A protein rich in aspartate and glutamate poses an awkward chemical problem. Its carboxylates are comfortable in water, so a binder must cover the greasy side chains among them without burying a charge that has no partner. Such is the target here, a DUF6292 domain-containing protein from Pseudonocardiaceae.

Target sequence: MDDSALISLGLARYVQAVAEEVGVPPEGTEFEVSDTATAYLGLEGPGRDLMLLWNEQRGWWIAVETDPTEQPVVVAHLGLPLVPPPDEVARFVDEVLAGKRGGPEPEVGAQDRHRLAGRLSDYLR

Starting nanobody (VHH): QVQLQESGGGLVQAGGSLRLSCTTSGFTSNGYMISWFRQAPGEEREFVGEISRSGYVTRYADSVKGRFTISRDNAKNTFYLQMNSLKTEDTAVYYCARKLWMLDGGNLDGPFDPWGQGTQVTVSS

Computed backbone of the complex, before any changes:
């Protein structure tokens, strides 16, 4: 199975595992694998909703949900590694709900899709 | 409908222990914390402590640190306040409440919705 296929299948399973830990139903999740692999999980609230977001360059972060024409308001970054265990993502969400802000934004650089495929393939087994 | 119900209150000797329960029903959202408060006669409600839905984050008022512990069950629908080394000044009606996410996040004052009905704890000397 080539790296692109592993990333697509693996990301679907990884996002599902994170959603279970965070408590987001499947209809609240999206992912896409194109030039950039990305994922979205909706965190519902009584005021403005939060978005739990991932891409292969930045890893996980949380932003305030905004209209498509607005820039999102970033609340916090998880940092590295790019594919942490789902329970570590759930801890990050809990910390943001408790007031965590900011955090280390990963350095943007060349990404190795083969390495990403390797990490995500763990969710296919 | 979203509801909280406290239980486990009663009369206990100073130095004793009690465990309060907060049972949730109708919760469909995923972005909340469960907070415990208490109110003695003639006093304002006082924050006791809180736990995130996934259980990774807890926080306690200074007056109860080391004596009280908040936890949850595996089904994430019951939250506990374990009270040890009780003192007469711990006498109060104890409430649990759902703390909701707002843009400001981490606010001790809420918003809270819903509140439970309260359970009386009386510590005698």
């Amino acid at each position: 199975m080539d790296d692109s296929a592993l990333i697509s299948l693996g990301l679907a399973r990884y996002v599902q595992a994170v959603a279970e830990e965070v408590g987001v139903p499947p209809e609240g999740t999206e992912f896409e694998v194109s030039d950039t692999a990305t994922a979205y999980l909706g965190l519902e609230g009584p005021g403005r909703d939060l978005m739990l977001l991932w891409n292969e360059q930045r890893g996980w972060w949380i932003a305030v949900e905004t209209d498509p024409t607005e820039q999102p308001v970033v609340v916090a970054h998880l940092g590295l590694p790019l594919v942490p265990p789902p329970d570590e993502v759930a801890r990050f969400v809990d910390e943001v709900l408790a007031g965590k802000r900011g955090g280390p934004e990963p350095e943007v650089g060349a990404q190795d899709r083969h390495r990403l495929a390797g990490r995500l393939s763990d969710y296919l087994r | 409908q979203v509801q909280l119900q406290e239980s486990g209150g009663g009369l206990v000797q100073a130095g004793g222990s009690l465990r309060l329960s907060c049972t949730t029903s109708g919760f469909t959202s995923n972005g909340y914390m469960i907070s415990w408060f208490r109110q003695a006669p003639g006093e304002e409600r006082e924050f006791v402590g809180e736990i995130s839905r996934s259980g990774y984050v807890t926080r306690y008022a200074d007056s109860v640190k080391g004596r009280f512990t908040i936890s949850r069950d595996n089904a994430k629908n019951t939250f506990y306040l374990q009270m040890n080394s009780l003192k007469t000044e711990d006498t109060a009606v104890y409430y649990c409440a759902r703390k909701l996410w707002m843009l400001d996040g981490g606010n001790l004052d809420g918003p809270f919705d819903p509140w439970g009905q309260g359970t009386q704890v009386t510590v005698s000397s």

Every effect on binding below is estimated from computed structures, and none has been tested experimentally. Numbering is sequential along each chain and follows no antibody scheme. The starting design, our first running best, has no reliably modelled position on the target.

## Mutant 1: moving a branch

Change: p.Leu100Ile, in the binder's CDR3. Predicted effect on its hold on the target: looser. Isoleucine keeps leucine's size but branches closer to the backbone. Neither version docks convincingly, so contacts cannot explain the loss.

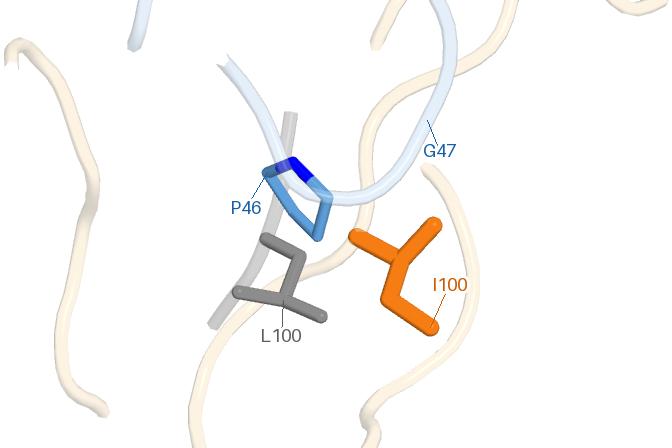
The binder's p.Leu100Ile with target Pro46 and Gly47, showing the old side chain in gray, the new in orange and target residues in blue. The close-ups each come from a single predicted structure, whose polar contacts are dashed; the description keeps to bonds found in a majority of the models.

## Mutant 2: basic groups in CDR2

Computed affinity following p.Ser52His, p.Tyr56Lys and p.Val57Arg turns out lower. Positive charge might seem a natural match for an acidic protein, but salt bridges need geometry, and this mutant's placement remains uncertain.

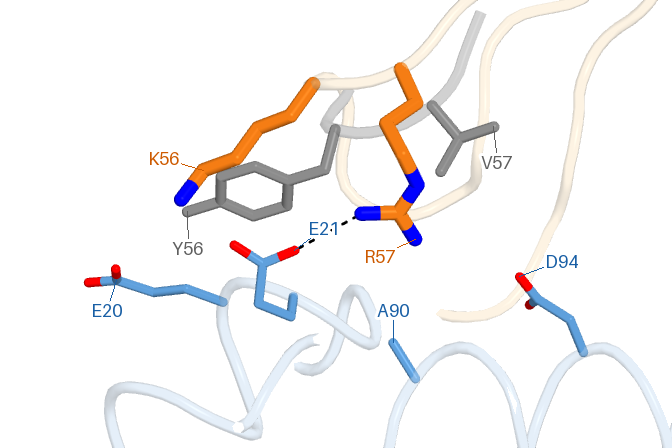
The binder's p.Tyr56Lys and p.Val57Arg with target Glu20, Glu21, Ala90 and Asp94, the old binder overlaid on the new pose.

## Mutant 3: rings in CDR3

Predicted affinity for the p.Leu100Phe, p.Trp101Tyr and p.Pro111Ser mutant goes down. The loop gains one aromatic side chain, shrinks another and loses proline's backbone restraint. No dependable pose shows which matters.

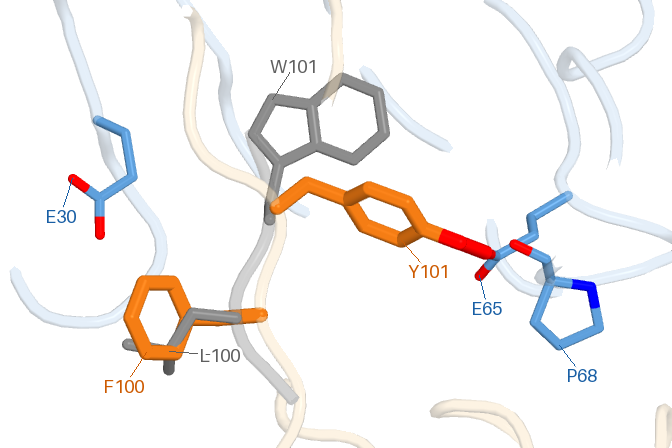
The binder's p.Trp101Tyr and p.Leu100Phe with target Glu30, Glu65 and Pro68, the old binder overlaid on the new pose.

## Mutant 4: an amide at 52

Flag on p.Ser52Asn: a predicted affinity loss. A small CDR2 hydroxyl becomes a longer amide. Space may be limited here, though that is only an inference without a settled pose.

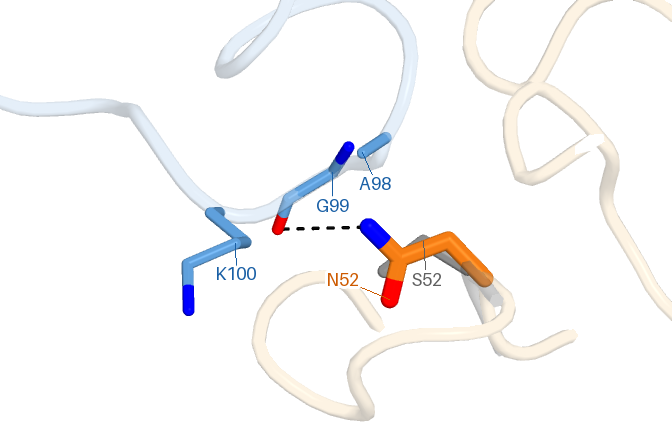
The binder's p.Ser52Asn with target Ala98, Gly99 and Lys100, the old binder overlaid on the new pose.

## Mutant 5: glycines and their neighbours

What p.Gly55Tyr, p.Tyr56Arg, p.Asp104Ile and p.Gly105Ala produce is weaker predicted binding. CDR2 and CDR3 each give up a flexible glycine, and the binder grows more positive. No trustworthy interface emerges to explain the result.

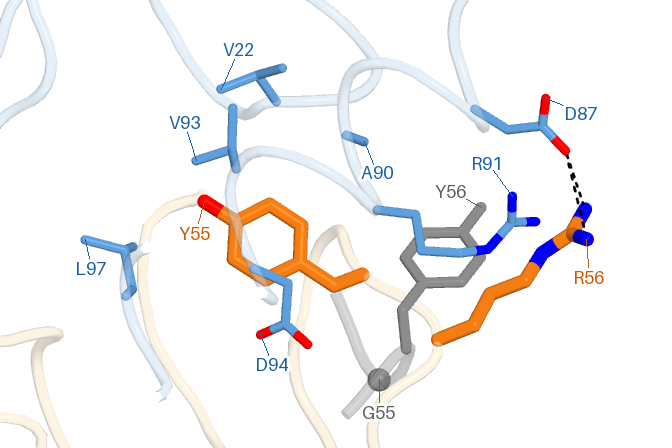
The binder's p.Tyr56Arg and p.Gly55Tyr with target residues including Asp87, Ala90, Arg91 and Asp94.

## Mutant 6: arginine at 54

Change: p.Ser54Arg. Predicted effect on the binder's hold: about the same. CDR2 acquires a long, positive side chain that could pair with a carboxylate, yet docking stays unresolved. The substitution is not kept at this step.

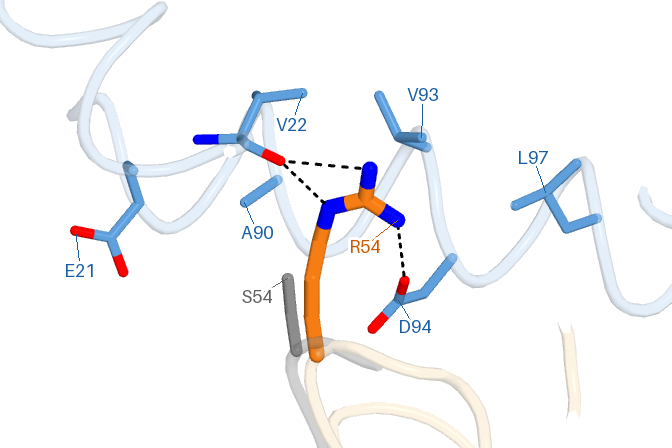
The binder's p.Ser54Arg with target residues including Glu21, Val22 and Asp94.

## Mutant 7: redistributing aromatics

Modelled affinity following p.Tyr56Gly, p.Leu100Tyr and p.Trp101Phe turns out lower. CDR2 loses a ring while CDR3 now has two side by side. With placement still uncertain, the loss cannot be traced to either loop.

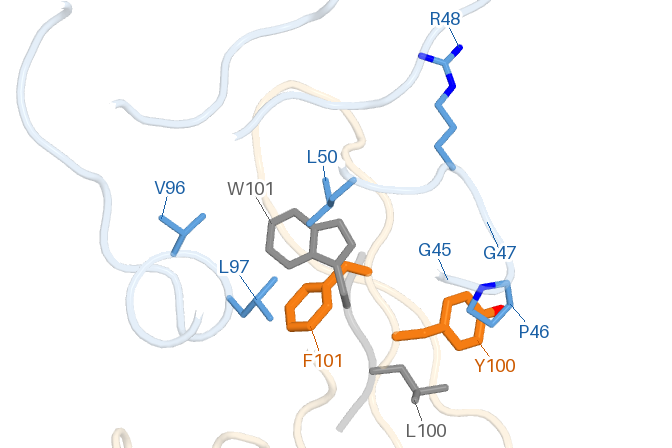
The binder's p.Trp101Phe and p.Leu100Tyr with target residues including Pro46, Arg48, Leu50 and Leu97.

## Mutant 8: serine at 101

Predicted affinity for the p.Trp101Ser mutant goes down. Trading an indole for a small hydroxyl strips nonpolar surface from CDR3. The position may prefer something hydrophobic, although there are no reliable contacts to confirm it.

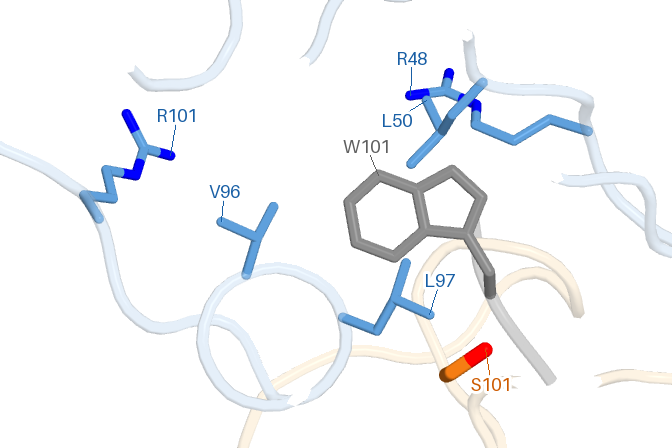
The binder's p.Trp101Ser with target Arg48, Leu50, Val96, Leu97 and Arg101.

## Mutant 9: leucine at 56

Flag on p.Tyr56Leu: an expected loss of affinity. The pose is again unresolved, but this lone CDR2 substitution suggests that greasiness cannot replace tyrosine's flat ring, its hydroxyl, or both.

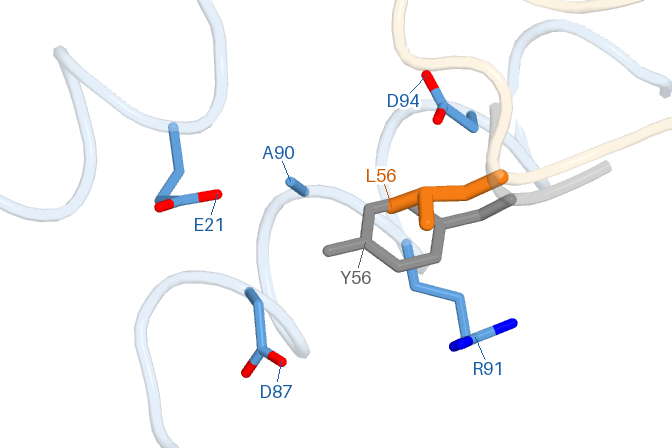
The binder's p.Tyr56Leu with target Glu21, Asp87, Ala90, Arg91 and Asp94.

## Mutant 10: lysine at 52

What p.Ser52Lys produces is weaker modelled binding, still without convincing docking. Like histidine and asparagine, lysine is larger than serine, which fits the idea of a cramped position. The starting design remains the running best.

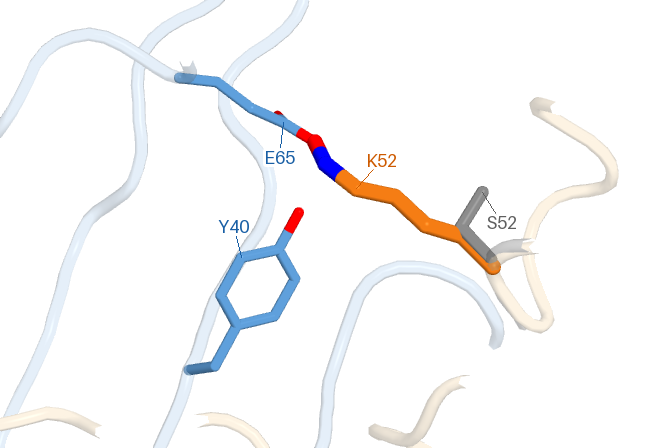
The binder's p.Ser52Lys with target Tyr40 and Glu65, the old binder overlaid on the new pose.

## Mutant 11: all three loops

Change: p.Gly31Met, p.Ser54Arg, p.Leu103Val and p.Leu108Met. Predicted effect on the binder's hold: far tighter. This becomes the running best, and it has a well-defined pose.

In CDR1, Met31 lays a flexible, nonpolar side chain against target Leu43, Glu44, Val93 and Leu97, where glycine had none to offer. In CDR2, Arg54 rests against the target's oppositely charged Asp94. In CDR3, Val103 meets target Arg48 and Val64, while Met108 only grazes target Ala98.

Met31 is a tempting explanation, since Arg54 alone made little difference, but the credit belongs to the set.

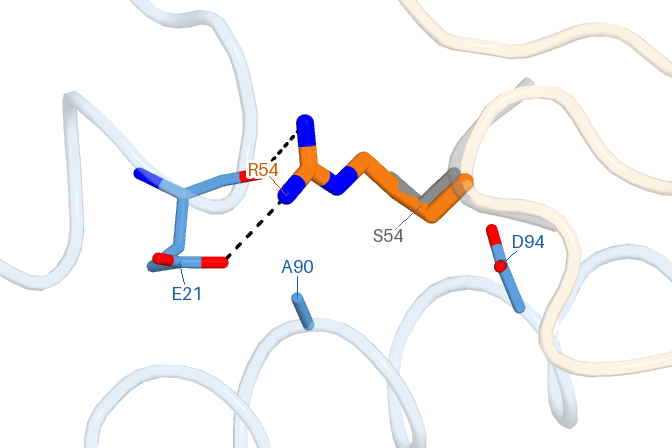
The binder's p.Ser54Arg with target Glu21, Ala90 and Asp94.

## Mutant 12: polarity in CDR1 and CDR3

Computed affinity following p.Asn30Gly, p.Met33Gln, p.Val103Asp and p.Pro111Thr turns out far lower, and the defined pose disappears.

In the running best, Asn30 hydrogen-bonds to the backbone of target Gly23, Met33 covers target Leu97 and Ala98, and Val103 contacts target Arg48 and Val64. Binder Pro111 makes no lasting contact but may shape CDR3. Removing a hydrogen bond while making two packing residues polar plausibly undermines the fit, though no single substitution can be blamed.

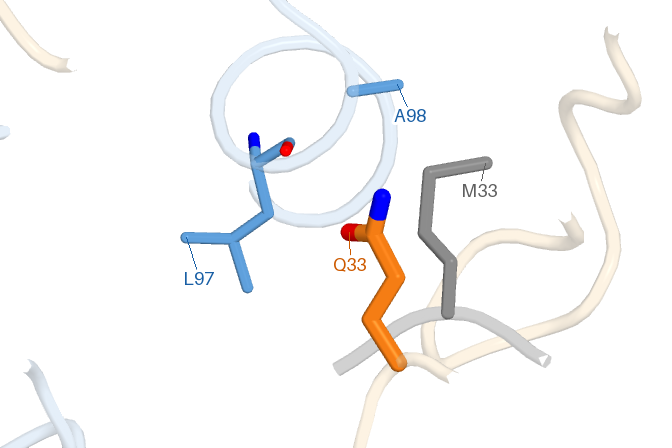
The binder's p.Met33Gln with target Leu97 and Ala98.

## Mutant 13: two tyrosines and a glycine

Predicted affinity for the p.Tyr32Arg, p.Tyr56Leu and p.Gly105Ser mutant goes down sharply. Docking becomes uncertain, and mutant 11 stays the running best.

There, binder Tyr32 and Gly105 merely brush target Leu97 and Arg101, respectively. Binder Tyr56, however, lies along a target helix at Asp87, Ala90, Arg91 and Asp94, and its backbone hydrogen-bonds to Asp94. Losing that ring probably contributes, given that leucine here also fared worse on its own.

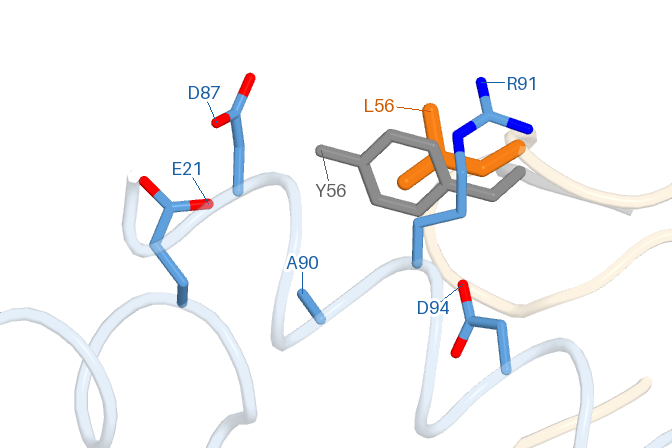
The binder's p.Tyr56Leu with target Glu21, Asp87, Ala90, Arg91 and Asp94.

## Mutant 14: isoleucine at 101

Flag on p.Trp101Ile: a predicted affinity gain, making this the running best.

The local contacts do not explain it. Tryptophan presses against target Leu50, Leu97 and Arg101 and hydrogen-bonds to the backbone of Val96, whereas isoleucine only skims target Pro46 and Leu97.

Elsewhere, binder Met31 exchanges target Val93 for Gly45 and Leu50, the backbone of binder Gly55 gains a hydrogen bond to target Asp94, and binder Met33 loses target Leu97. Perhaps a smaller side chain that stays hydrophobic, unlike serine, lets the other loops settle differently.

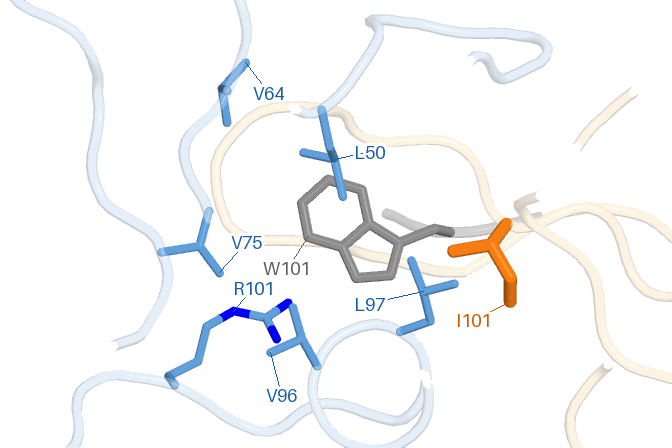
The binder's p.Trp101Ile with target residues including Leu50, Val96, Leu97 and Arg101.

## Mutant 15: three CDR3 positions

What p.Ile101Phe, p.Val103Asp and p.Met108Leu produce is tighter predicted binding, and all three are kept.

The pose shifts. Binder Phe101 nestles against target Leu50, Val75 and Arg101 and forms a backbone-to-backbone hydrogen bond with target Arg48. Binder Met108 had come to cover target Leu50, Val75, Val96 and Arg101, but Leu108 scarcely reaches that arginine, so the ring appears to take over the patch. Binder Asp103 retains valine's contact with target Val64 while losing Arg48 and Leu50.

In CDR1, Ser29 gains target Gly45, Asn30 hydrogen-bonds to the backbone of target Val22, and Met33 recovers target Leu97. Meanwhile, binder Met31 leaves target Leu50, and binder Arg53 and Gly55 lose their hydrogen bonds to target Val22 and Asp94, respectively. Phe101 and Asp103 each appeared in a losing combination earlier, so their value may depend on context.

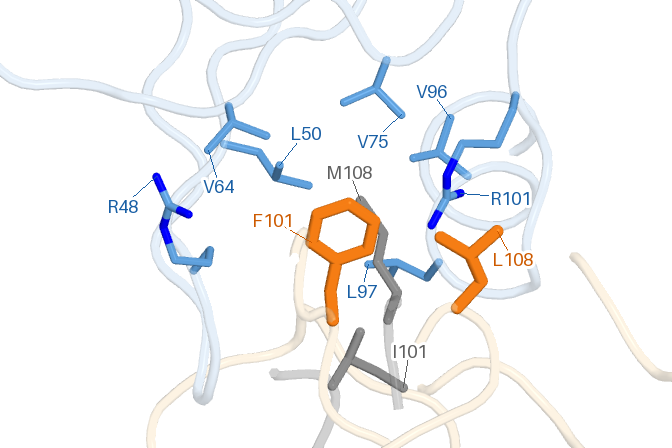
The binder's p.Ile101Phe and p.Met108Leu with target residues including Arg48, Leu50, Val75 and Arg101.

## What this target wants

Mutant 15 is the overall best, with a confidently modelled interface and far stronger predicted binding than the start. Its net substitutions are p.Gly31Met, p.Ser54Arg, p.Trp101Phe and p.Leu103Asp.

Final sequence: QVQLQESGGGLVQAGGSLRLSCTTSGFTSNMYMISWFRQAPGEEREFVGEISRRGYVTRYADSVKGRFTISRDNAKNTFYLQMNSLKTEDTAVYYCARKLFMDDGGNLDGPFDPWGQGTQVTVSS

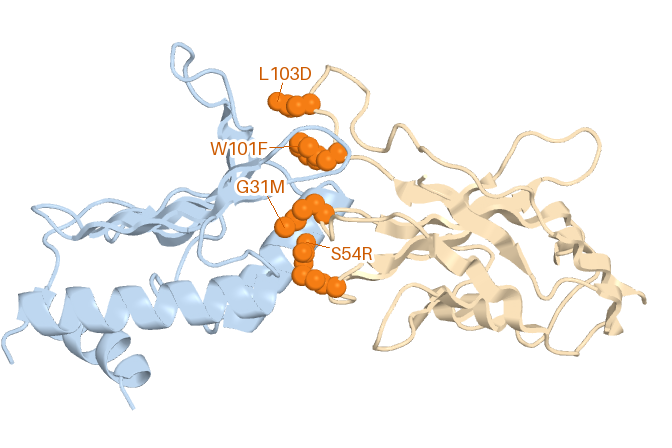
The final complex, with the target pale blue, the binder pale orange and side chains that differ from the start as orange spheres.

In CDR1, the predictions favor flexible hydrophobes: Met31 against target Leu43 through Gly45, and Met33 against target Leu97 and Ala98. Beside them, polar Ser29 and Asn30 hydrogen-bond to the target's backbone.

In CDR2, they favor partners for target Asp94, with a hydrogen bond from small Ser52 and a salt bridge from Arg54. Binder Tyr56 lies along the same helix and hydrogen-bonds to target Glu21.

In CDR3, they favor Leu100 against target Pro46 and a hydrophobe at 101, with phenylalanine reaching target Leu50 and Val75 in the best combination. They argue against enlarging binder position 52, replacing Tyr56 or Leu100, putting serine at 101, or adding positive charge simply because the target is acidic.